Edits to an antibody Fv modelled against a DUF7674 domain-containing protein from Actinomycetes

Target sequence: MTTPGVPPTDGTTPQPPAPGAPGGSAPAPAASPDVRFVEELVAELPGFADAYEAHVFNENGVLPHVFFMDVVEETVQAFLGEESDVPDWRRTLDFLEERTGSDTPEVQAVIVTSFLNDLPYPGQPGHDIVRHLPPRMAATFSRIRPKG

Starting Fv, heavy chain (HC) and light chain (LC): VH: QVQLVQSGAEVKKPGSSVKVSCKASGGTLSKSPVSWVRQAPGQGLEWMGWIWARFGLTNYAQKFQGRVIITADESSNTAYMELNSLKSEDTAVYYCAKEDLSNRRNRDGRYINALEIWGQGTMVTVSS VL: DIVLTQTPLSLPVSLGDQASISCRSSQSVVLSTGDTYLHWYLQKPGQSPKLLIYKVSNRFSGVPDRFSGSGSGTDFTLKISRVEAEDLGVYFCSQVGRGQQETFGAGTKLELK

A model of the two together, with the target as the first chain:
């Protein structure tokens, strides 16, 4: 149900969040919980820093659901042993597990729809990663993808 | 491999609109941006915009902002580019093109933002 | 706002010649990581463009090793070590900038003398 950015209707481009006023006026609005979640991920797992910089450049800002395409890809590459320059997949899963089931709906939406639901399907390379999901993620995954 | 097949040539009068289609086969159109690029006779390439249907995102070149509408129909795996208020200088071949994300492991594992797959082009002639 | 200036606009060659094509950007297109979304395309007569080189120096699948790309900052070069008949056509550089805005150079026509 949750989509990244502003829902499009007629091919319009979602507008990035308005920046706060400079020079001693009201403080900039706090980043939304899902944007803060992405920033926490990258701070905890600096191996995502290159992907994050490219994402900010490409999207002119942070779109958590779009960024998580890279998180899934790099996590699966690490699981398969195909790339050494990506974050440790176990640490990534642990970071996400700690935040699965939180009271923060925006973060839950990213984890459920843009990470768990985007994991490889049966027959695709790296599908075995689903057998290594920590308990809360595994329970959630079983509900959204009961056939694996 | 993904293939892009475009609708046929069109002849239009000034002031009218044209809508060109781009149907994908061998892969899902919505998982990466579909770009539209035009080429006037004897001239170079001009990027018009793209749609990333999976996320409902569009992006337009400033020159075409307000005149171009790019859409997609995921059920038919087809993207569309509509150009309004046509003028003679809009006479061009219009291409759809996209990145093929299925080859990411062969390319650093990230988007390269390059146009790997191109449609055959659609000639749009604007004349009175 | 990034402008790509290609030189030369026309490059007459004999088969077997080395060819060199320049693409200069109006401002740096290099990210702090060193990545650069600068690409080269070939359009043969009557055909759609085809990707040759992506991110400055990477040959796309099926592209012969006689093609090489190089450069950094604002200055980029495509080289063909030994031109063959199938290499004739128009070469375009492109860049994808912040916000995924794309621009193309005007093209360089590689043609027989």
């Amino acid at each position: 149900m949750t989509t990244p950015g502003v829902p499009p209707t007629d091919g319009t481009t979602p507008q990035p969040p308005a920046p706060g006023a400079p020079g001693g006026s009201a403080p900039a609005p706090a980043a939304s919980p899902d944007v803060r979640f992405v920033e926490e991920l990258v701070a905890e797992l600096p191996g995502f820093a290159d992907a994050y910089e490219a994402h900010v450049f490409n999207e002119n800002g942070v779109l958590p659901h779009v960024f998580f395409m890279d998180v899934v890809e790099e996590t699966v590459q690490a699981f398969l042993g195909e790339e050494s320059d990506v974050p440790d997949w176990r640490r990534t899963l642990d970071f996400l597990e700690e935040r699965t089931g939180s009271d923060t709906p925006e973060v839950q939406a990213v984890i459920v729809t843009s990470f768990l639901n985007d994991l490889p399907y049966p027959g695709q390379p790296g599908h075995d990663i689903v057998r290594h999901l920590p308990p809360r993620m595994a329970a959630t995954f079983s509900r959204i993808r009961p056939k694996g | 491999q993904v293939q892009l097949v475009q609708s046929g040539a069109e002849v239009k009068k000034p002031g009218s609109s044209v809508k060109v289609s781009c149907k994908a086969s061998g892969g899902t159109l919505s998982k990466s941006p579909v770009s539209w690029v035009r080429q006037a006779p004897g001239q170079g390439l001009e990027w018009m915009g793209w749609i990333w249907a999976r996320f409902g995102l569009t992006n337009y070149a400033q020159k075409f902002q307000g005149r171009v509408i790019i859409t997609a129909d995921e059920s038919s795996n087809t993207a569309y580019m509509e150009l309004n208020s046509l003028k003679s200088e809009d006479t061009a071949v219009y291409y759809c093109a996209k990145e093929d994300l299925s080859n990411r492991r062969n390319r650093d594992g990230r988007y390269i933002n390059a146009l790997e797959i191109w449609g055959q082009g659609t000639m749009v002639t604007v004349s009175s | 706002d990034i402008v790509l200036t290609q030189t030369p606009l026309s490059l007459p060659v004999s088969l077997g010649d080395q060819a060199s094509i320049s693409c200069r950007s109006s401002q740096s297109v290099v990210l702090s990581t060193g990545d650069t979304y600068l690409h080269w395309y070939l359009q043969k007569p009557g055909q759609s463009p085809k990707l040759l080189i992506y991110k400055v120096s990477n040959r796309f699948s099926g592209v012969p090793d006689r093609f090489s790309g190089s450069g950094s900052g604002t200055d980029f070069t495509l080289k063909i070590s030994r031109v063959e008949a199938e290499d004739l056509g128009v070469y375009f550089c492109s860049q994808v900038g912040r916000g995924q805005q794309e621009t193309f150079g005007a093209g360089t026509k590689l043609e027989l003398k």

The site is largely helical and rich in acidic residues. At the start, HC Trp52 and Phe55 in CDR-H2 cover target Val66 and Met69, CDR-H3 arginines pair with target carboxylates, and CDR-L1 and CDR-L3 gather around target Phe57, Asn58 and Glu59. Numbering is sequential along each chain, and residues without an HC or LC label belong to the target. Every structure and outcome here is computed, and nothing rests on a binding measurement. Each design is built on, and compared with, the best so far, called the incumbent.

Design 1. Serine in place of HC Asn106 (CDR-H3) and arginine in place of LC Gln100 (CDR-L3) come out ahead in the prediction. The glutamine's hydrogen bond to Glu59 becomes a salt bridge, although a backbone bond to Asn58 is lost. The serine only grazes the target. The Fv repositions, and HC Arg107 gains a salt bridge to Asp50. Charge pairing is a plausible cause, but neither edit is isolated. Both are carried forward.

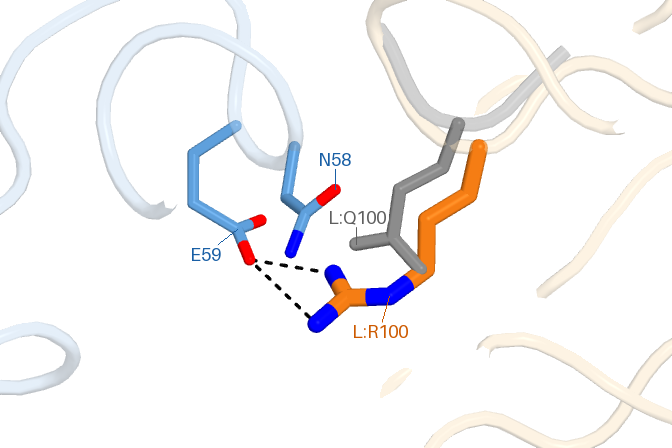
Arginine in place of LC Gln100 beside Asn58 and Glu59, with the old side chain gray, the new one orange and target residues blue. The close-ups each come from a single predicted structure, whose polar contacts are dashed; the discussion ignores those that don't recur across predictions.

Design 2. With valine in place of HC Arg107 and proline in place of HC Arg110, the ranking hardly changes. These CDR-H3 arginines give up salt bridges to Asp50, Asp70 and Glu74. In a shifted pose, the proline rests against Ala51 and Asp70, while the valine makes little contact. The contacts do not explain why this costs so little. The incumbent stays.

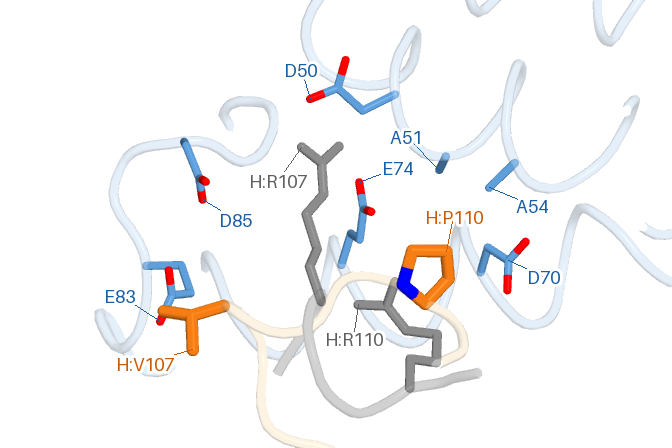
Valine for HC Arg107 and proline for HC Arg110, near Asp50, Ala51, Asp70 and Glu74.

Design 3. Glycine in place of HC Arg105, lysine in place of LC Arg98 and glutamine in place of LC Arg100 rank far lower. In the incumbent, these arginines engage Gln77 and Glu82, Phe57 and Asn60, and Asn58 and Glu59, respectively. The variant cannot be placed reliably on the target. Less positive charge may be responsible, but no single edit can be blamed.

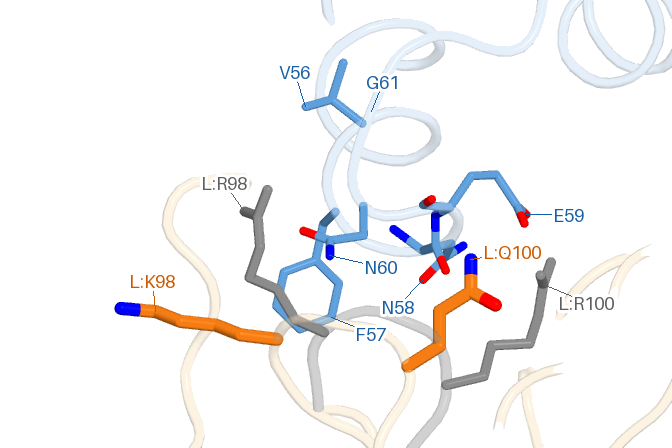
Lysine for LC Arg98 and glutamine for LC Arg100, laid onto the earlier pose near Phe57, Asn58, Glu59 and Asn60.

Design 4. Threonine in place of HC Ser106 leaves the prediction about level and is not kept. Both side chains merely brush Glu83, so the extra methyl group probably has little to act on. HC Tyr111 gains contact with Ala51 and Ala54, to no evident benefit.

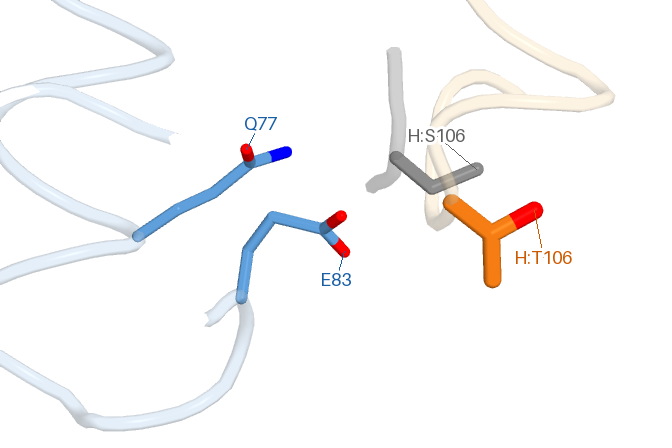
Threonine for HC Ser106, near Gln77 and Glu83.

Design 5. The calculation has no clear preference for histidine in place of HC Arg110 together with isoleucine in place of LC Gly97 (CDR-L3). The histidine keeps a hydrogen bond to Glu74 but lacks the arginine's salt bridges. The isoleucine, like the glycine, only skims Phe57, though LC Val29 meets that ring as the Fv moves. A loss and a gain may cancel, or both edits may be neutral. Neither is retained.

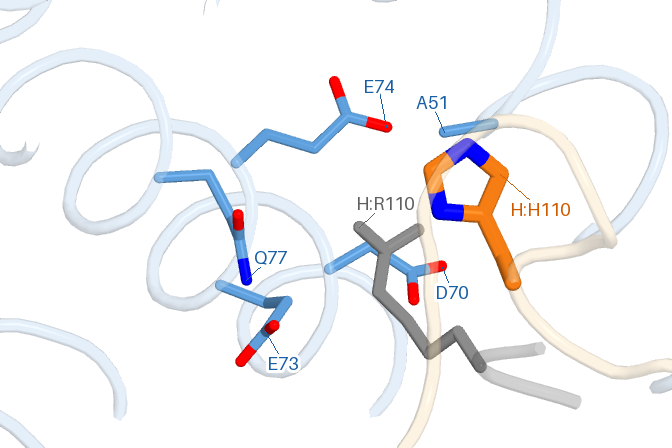
Histidine for HC Arg110, near Asp70, Glu73, Glu74 and Gln77.

Design 6. Serine in place of LC Arg98 is disfavored by the calculation. It preserves the hydrogen bond to Asn60 but no longer lies against Phe57. This suggests that the arginine contributes through its reach over the aromatic ring, and perhaps through its charge.

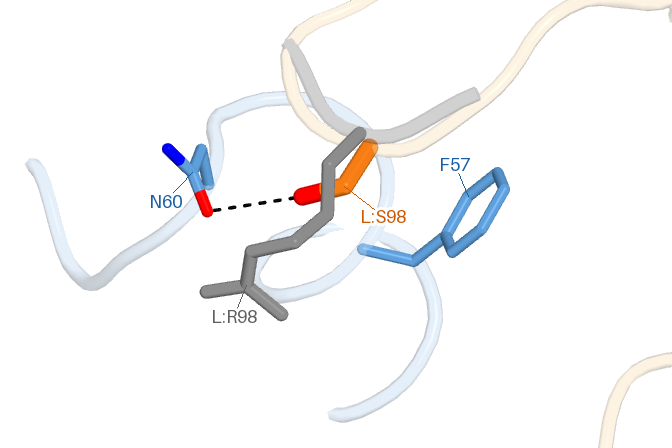
Serine for LC Arg98 near Phe57 and Asn60, with the old binder laid onto the new pose.

Design 7. A design with glutamine in place of LC Leu31 (CDR-L1) and serine in place of LC Gly99 (CDR-L3) comes out behind. The glutamine still contacts Phe57, but the glycine's backbone hydrogen bonds to Phe57 and Asn58 disappear and the pose changes. Glycine may allow a close main-chain approach that serine hinders, although a more polar neighbor for Phe57 could also contribute.

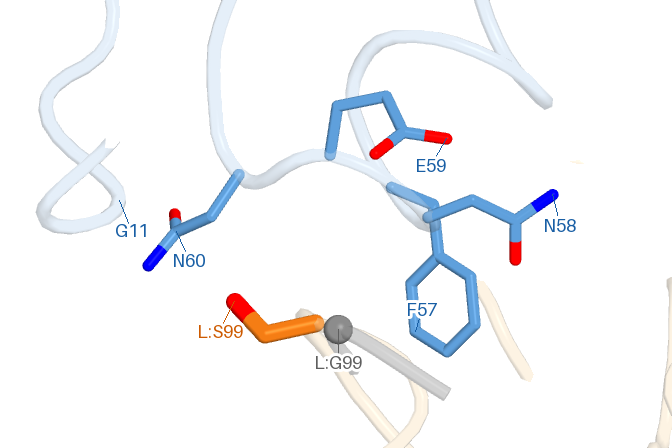
Serine for LC Gly99, near Phe57, Asn58, Glu59 and Asn60.

Design 8. Leucine in place of HC Phe55 ranks far lower. The phenylalanine spans His65, Val66 and Met69, whereas the leucine variant yields no dependable model of the complex. Leucine is also hydrophobic, so the patch appears to need the size or flat face of the ring.

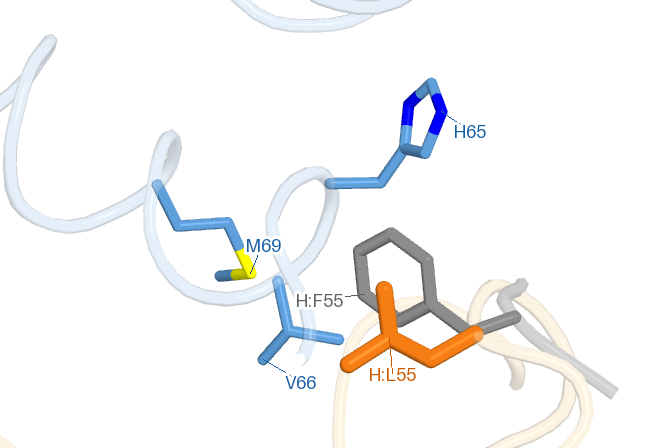
Leucine for HC Phe55, laid onto the earlier pose beside His65, Val66 and Met69.

Design 9. The calculation strongly disfavors aspartate in place of LC Arg100. Where the arginine lies along Asn58 and pairs with Glu59, the edit would bring a short, negative side chain toward a carboxylate. No trustworthy pose emerges, so repulsion and the loss of the salt bridge are inferred causes.

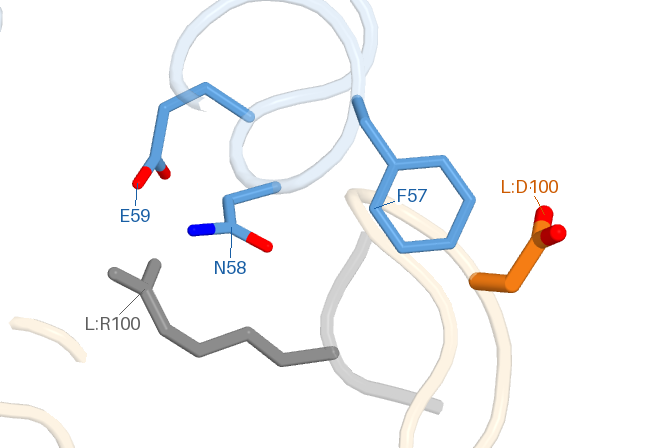
Aspartate for LC Arg100, laid onto the earlier pose beside Phe57, Asn58 and Glu59.

Design 10. Glutamate in place of HC Phe55, tyrosine in place of LC Val96 and asparagine in place of LC Arg100 come out far behind, with the binding mode unresolved. The edits put a charge at the Val66 and Met69 patch, add bulk at the edge of Phe57, and remove the cation facing Glu59. The result agrees with designs 8 and 9 but says nothing separate about the tyrosine.

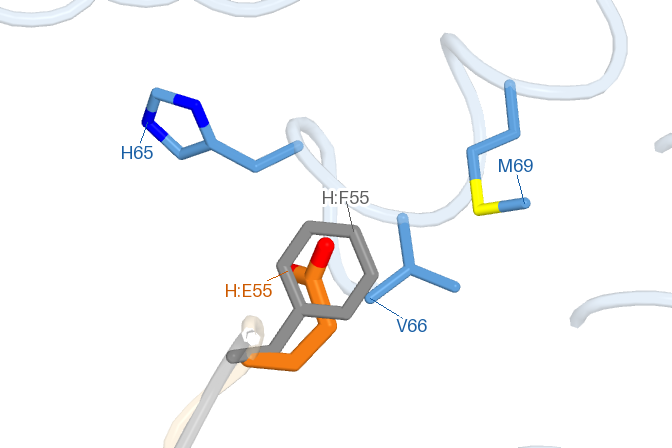
Glutamate for HC Phe55, laid onto the earlier pose beside His65, Val66 and Met69.

Design 11. Lysine in place of LC Ser32, serine in place of LC Thr33 and leucine in place of LC Gly97 are favored by the calculation. In CDR-L1, position 32 goes from no stable contact to lying against Glu53 with a backbone hydrogen bond, while position 33 largely withdraws from that residue. The leucine remains at the margin of Phe57, and HC Tyr111 gains contact with Ala51 and Ala54. This comparison cannot divide the credit, and all three edits enter the incumbent.

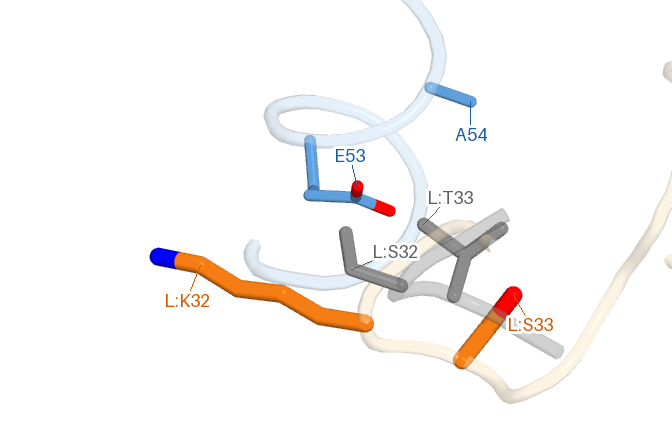
Lysine for LC Ser32 and serine for LC Thr33, near Glu53 and Ala54.

Design 12. Leucine in place of HC Asn113, in CDR-H3, ranks higher and is carried forward. It trades a hydrogen bond to Asn58 for nonpolar contact with the same residue. LC Tyr37 now hydrogen bonds to Asn58, while LC Lys32 loses its backbone bond to Glu53. The leucine probably helps enclose Asn58 while the tyrosine satisfies its polar group.

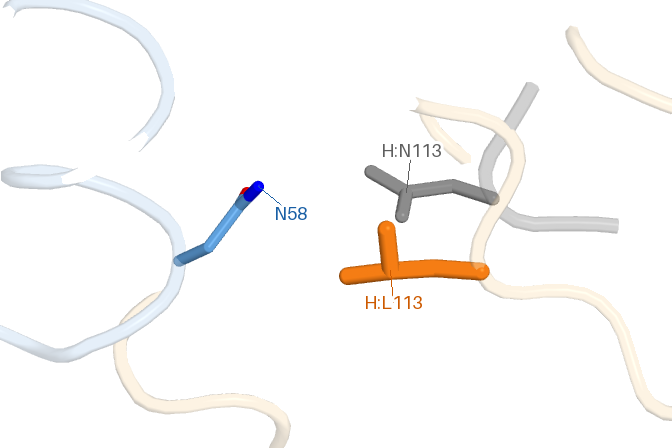
Leucine for HC Asn113, beside Asn58.

Design 13. With histidine in place of LC Arg100, the design falls far behind in the prediction. The backbone bond to Asn58 survives, but the salt bridge to Glu59 is reduced to a hydrogen bond. Histidine is shorter and mostly uncharged at neutral pH. Together with the other variants here, this suggests that Glu59 is best met by a long, positively charged side chain.

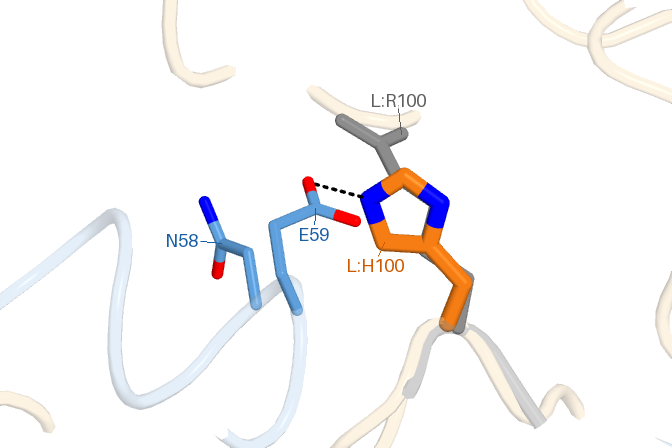
Histidine for LC Arg100, beside Asn58 and Glu59.

Design 14. Serine in place of LC Lys32 and glycine in place of LC Leu97, both returns to the starting residue, rank lower. Contact with Glu53 becomes marginal, the Fv shifts, and LC Val29 leaves Phe57. Position 97 only skims Phe57 either way, so any effect it has is likely indirect. The incumbent keeps both its residues.

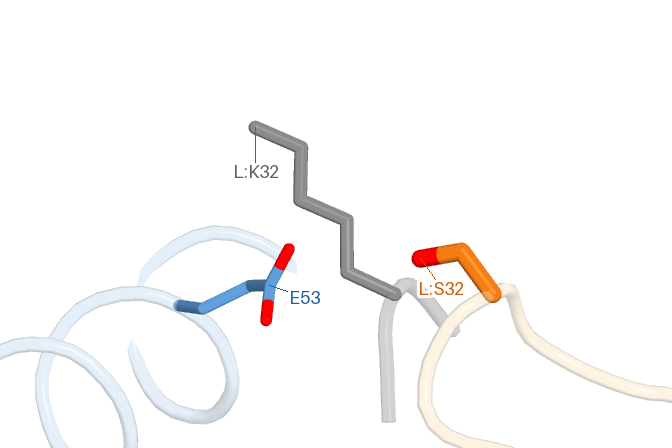
Serine for LC Lys32, beside Glu53.

Design 15. Tyrosine in place of HC Arg110, valine in place of HC Tyr111 and tyrosine in place of HC Leu113 are heavily disfavored. Position 110 loses its salt bridges to Asp70 and Glu74, and position 111 loses its hydrogen bond to Asp70 and its cover of Ala51 and Ala54. Position 113 still contacts Asn58, but the pose moves and other CDR-H3 bonds break. Since designs 2 and 5 tolerate replacing HC Arg110, the other edits are the likelier causes, though none is tested alone.

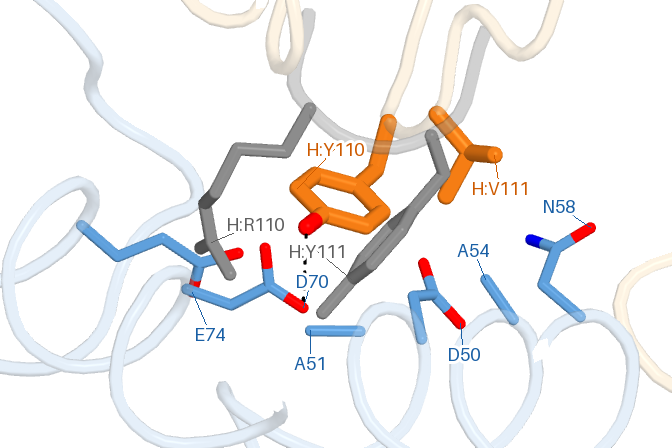
Tyrosine for HC Arg110 and valine for HC Tyr111 near Ala51, Ala54, Asp70 and Glu74, with the old binder laid onto the new pose.

Design 16. Serine in place of LC Lys32, on its own, ranks about level with the incumbent, which stays. The serine offers Glu53 a hydrogen bond instead of the lysine's packing. The lysine thus seems dispensable, which points to the removal of LC Leu97 as the cost in design 14. That leucine may support the loops around Phe57.

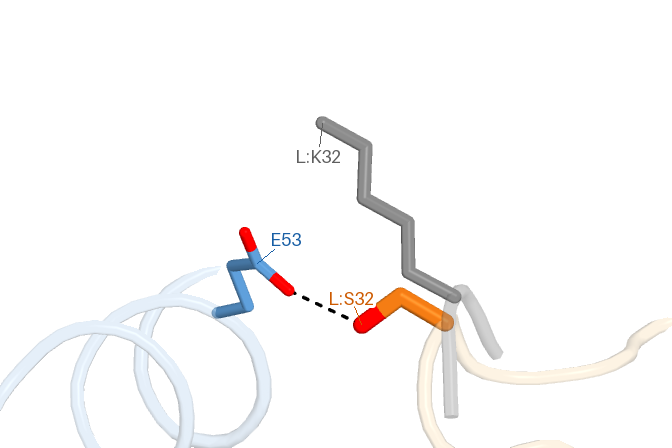
Serine for LC Lys32 as the sole edit, beside Glu53.

Design 12 is the best overall. It carries HC Ser106 and Leu113 with LC Lys32, Ser33, Leu97 and Arg100, ranks far higher than the start, and has a confidently predicted interface.

Final sequence: VH: QVQLVQSGAEVKKPGSSVKVSCKASGGTLSKSPVSWVRQAPGQGLEWMGWIWARFGLTNYAQKFQGRVIITADESSNTAYMELNSLKSEDTAVYYCAKEDLSNRRSRDGRYILALEIWGQGTMVTVSS VL: DIVLTQTPLSLPVSLGDQASISCRSSQSVVLKSGDTYLHWYLQKPGQSPKLLIYKVSNRFSGVPDRFSGSGSGTDFTLKISRVEAEDLGVYFCSQVLRGRQETFGAGTKLELK

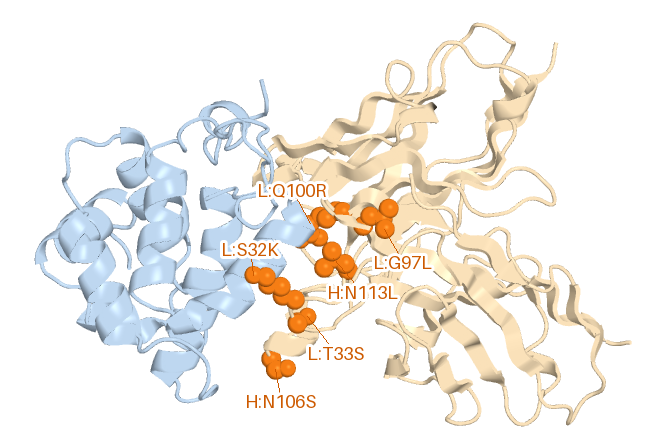
The final complex, with the target pale blue, the binder pale orange and the side chains that differ from the start as orange spheres.

For this target, the predictions favor an aromatic ring at HC 55 over His65, Val66 and Met69, and arginine at LC 100 opposite Glu59. Around Phe57, they favor arginine at LC 98, probably glycine at LC 99 for backbone pairing, and, by inference, leucine at LC 97. At Asn58, they prefer leucine at HC 113, with LC Tyr37 supplying the hydrogen bond. Tyrosine at HC 111 appears worth keeping against Ala51, Ala54 and Asp70.

Not every charged contact is equally valuable: HC 107, HC 110 and LC 32 lose their positive charge in designs that rank about level. The edits to avoid, on these predictions, are a smaller or charged side chain at HC 55, an acidic or neutral one at LC 100, a short one at LC 98, and changes that break the CDR-L3 backbone bonds to Phe57 and Asn58.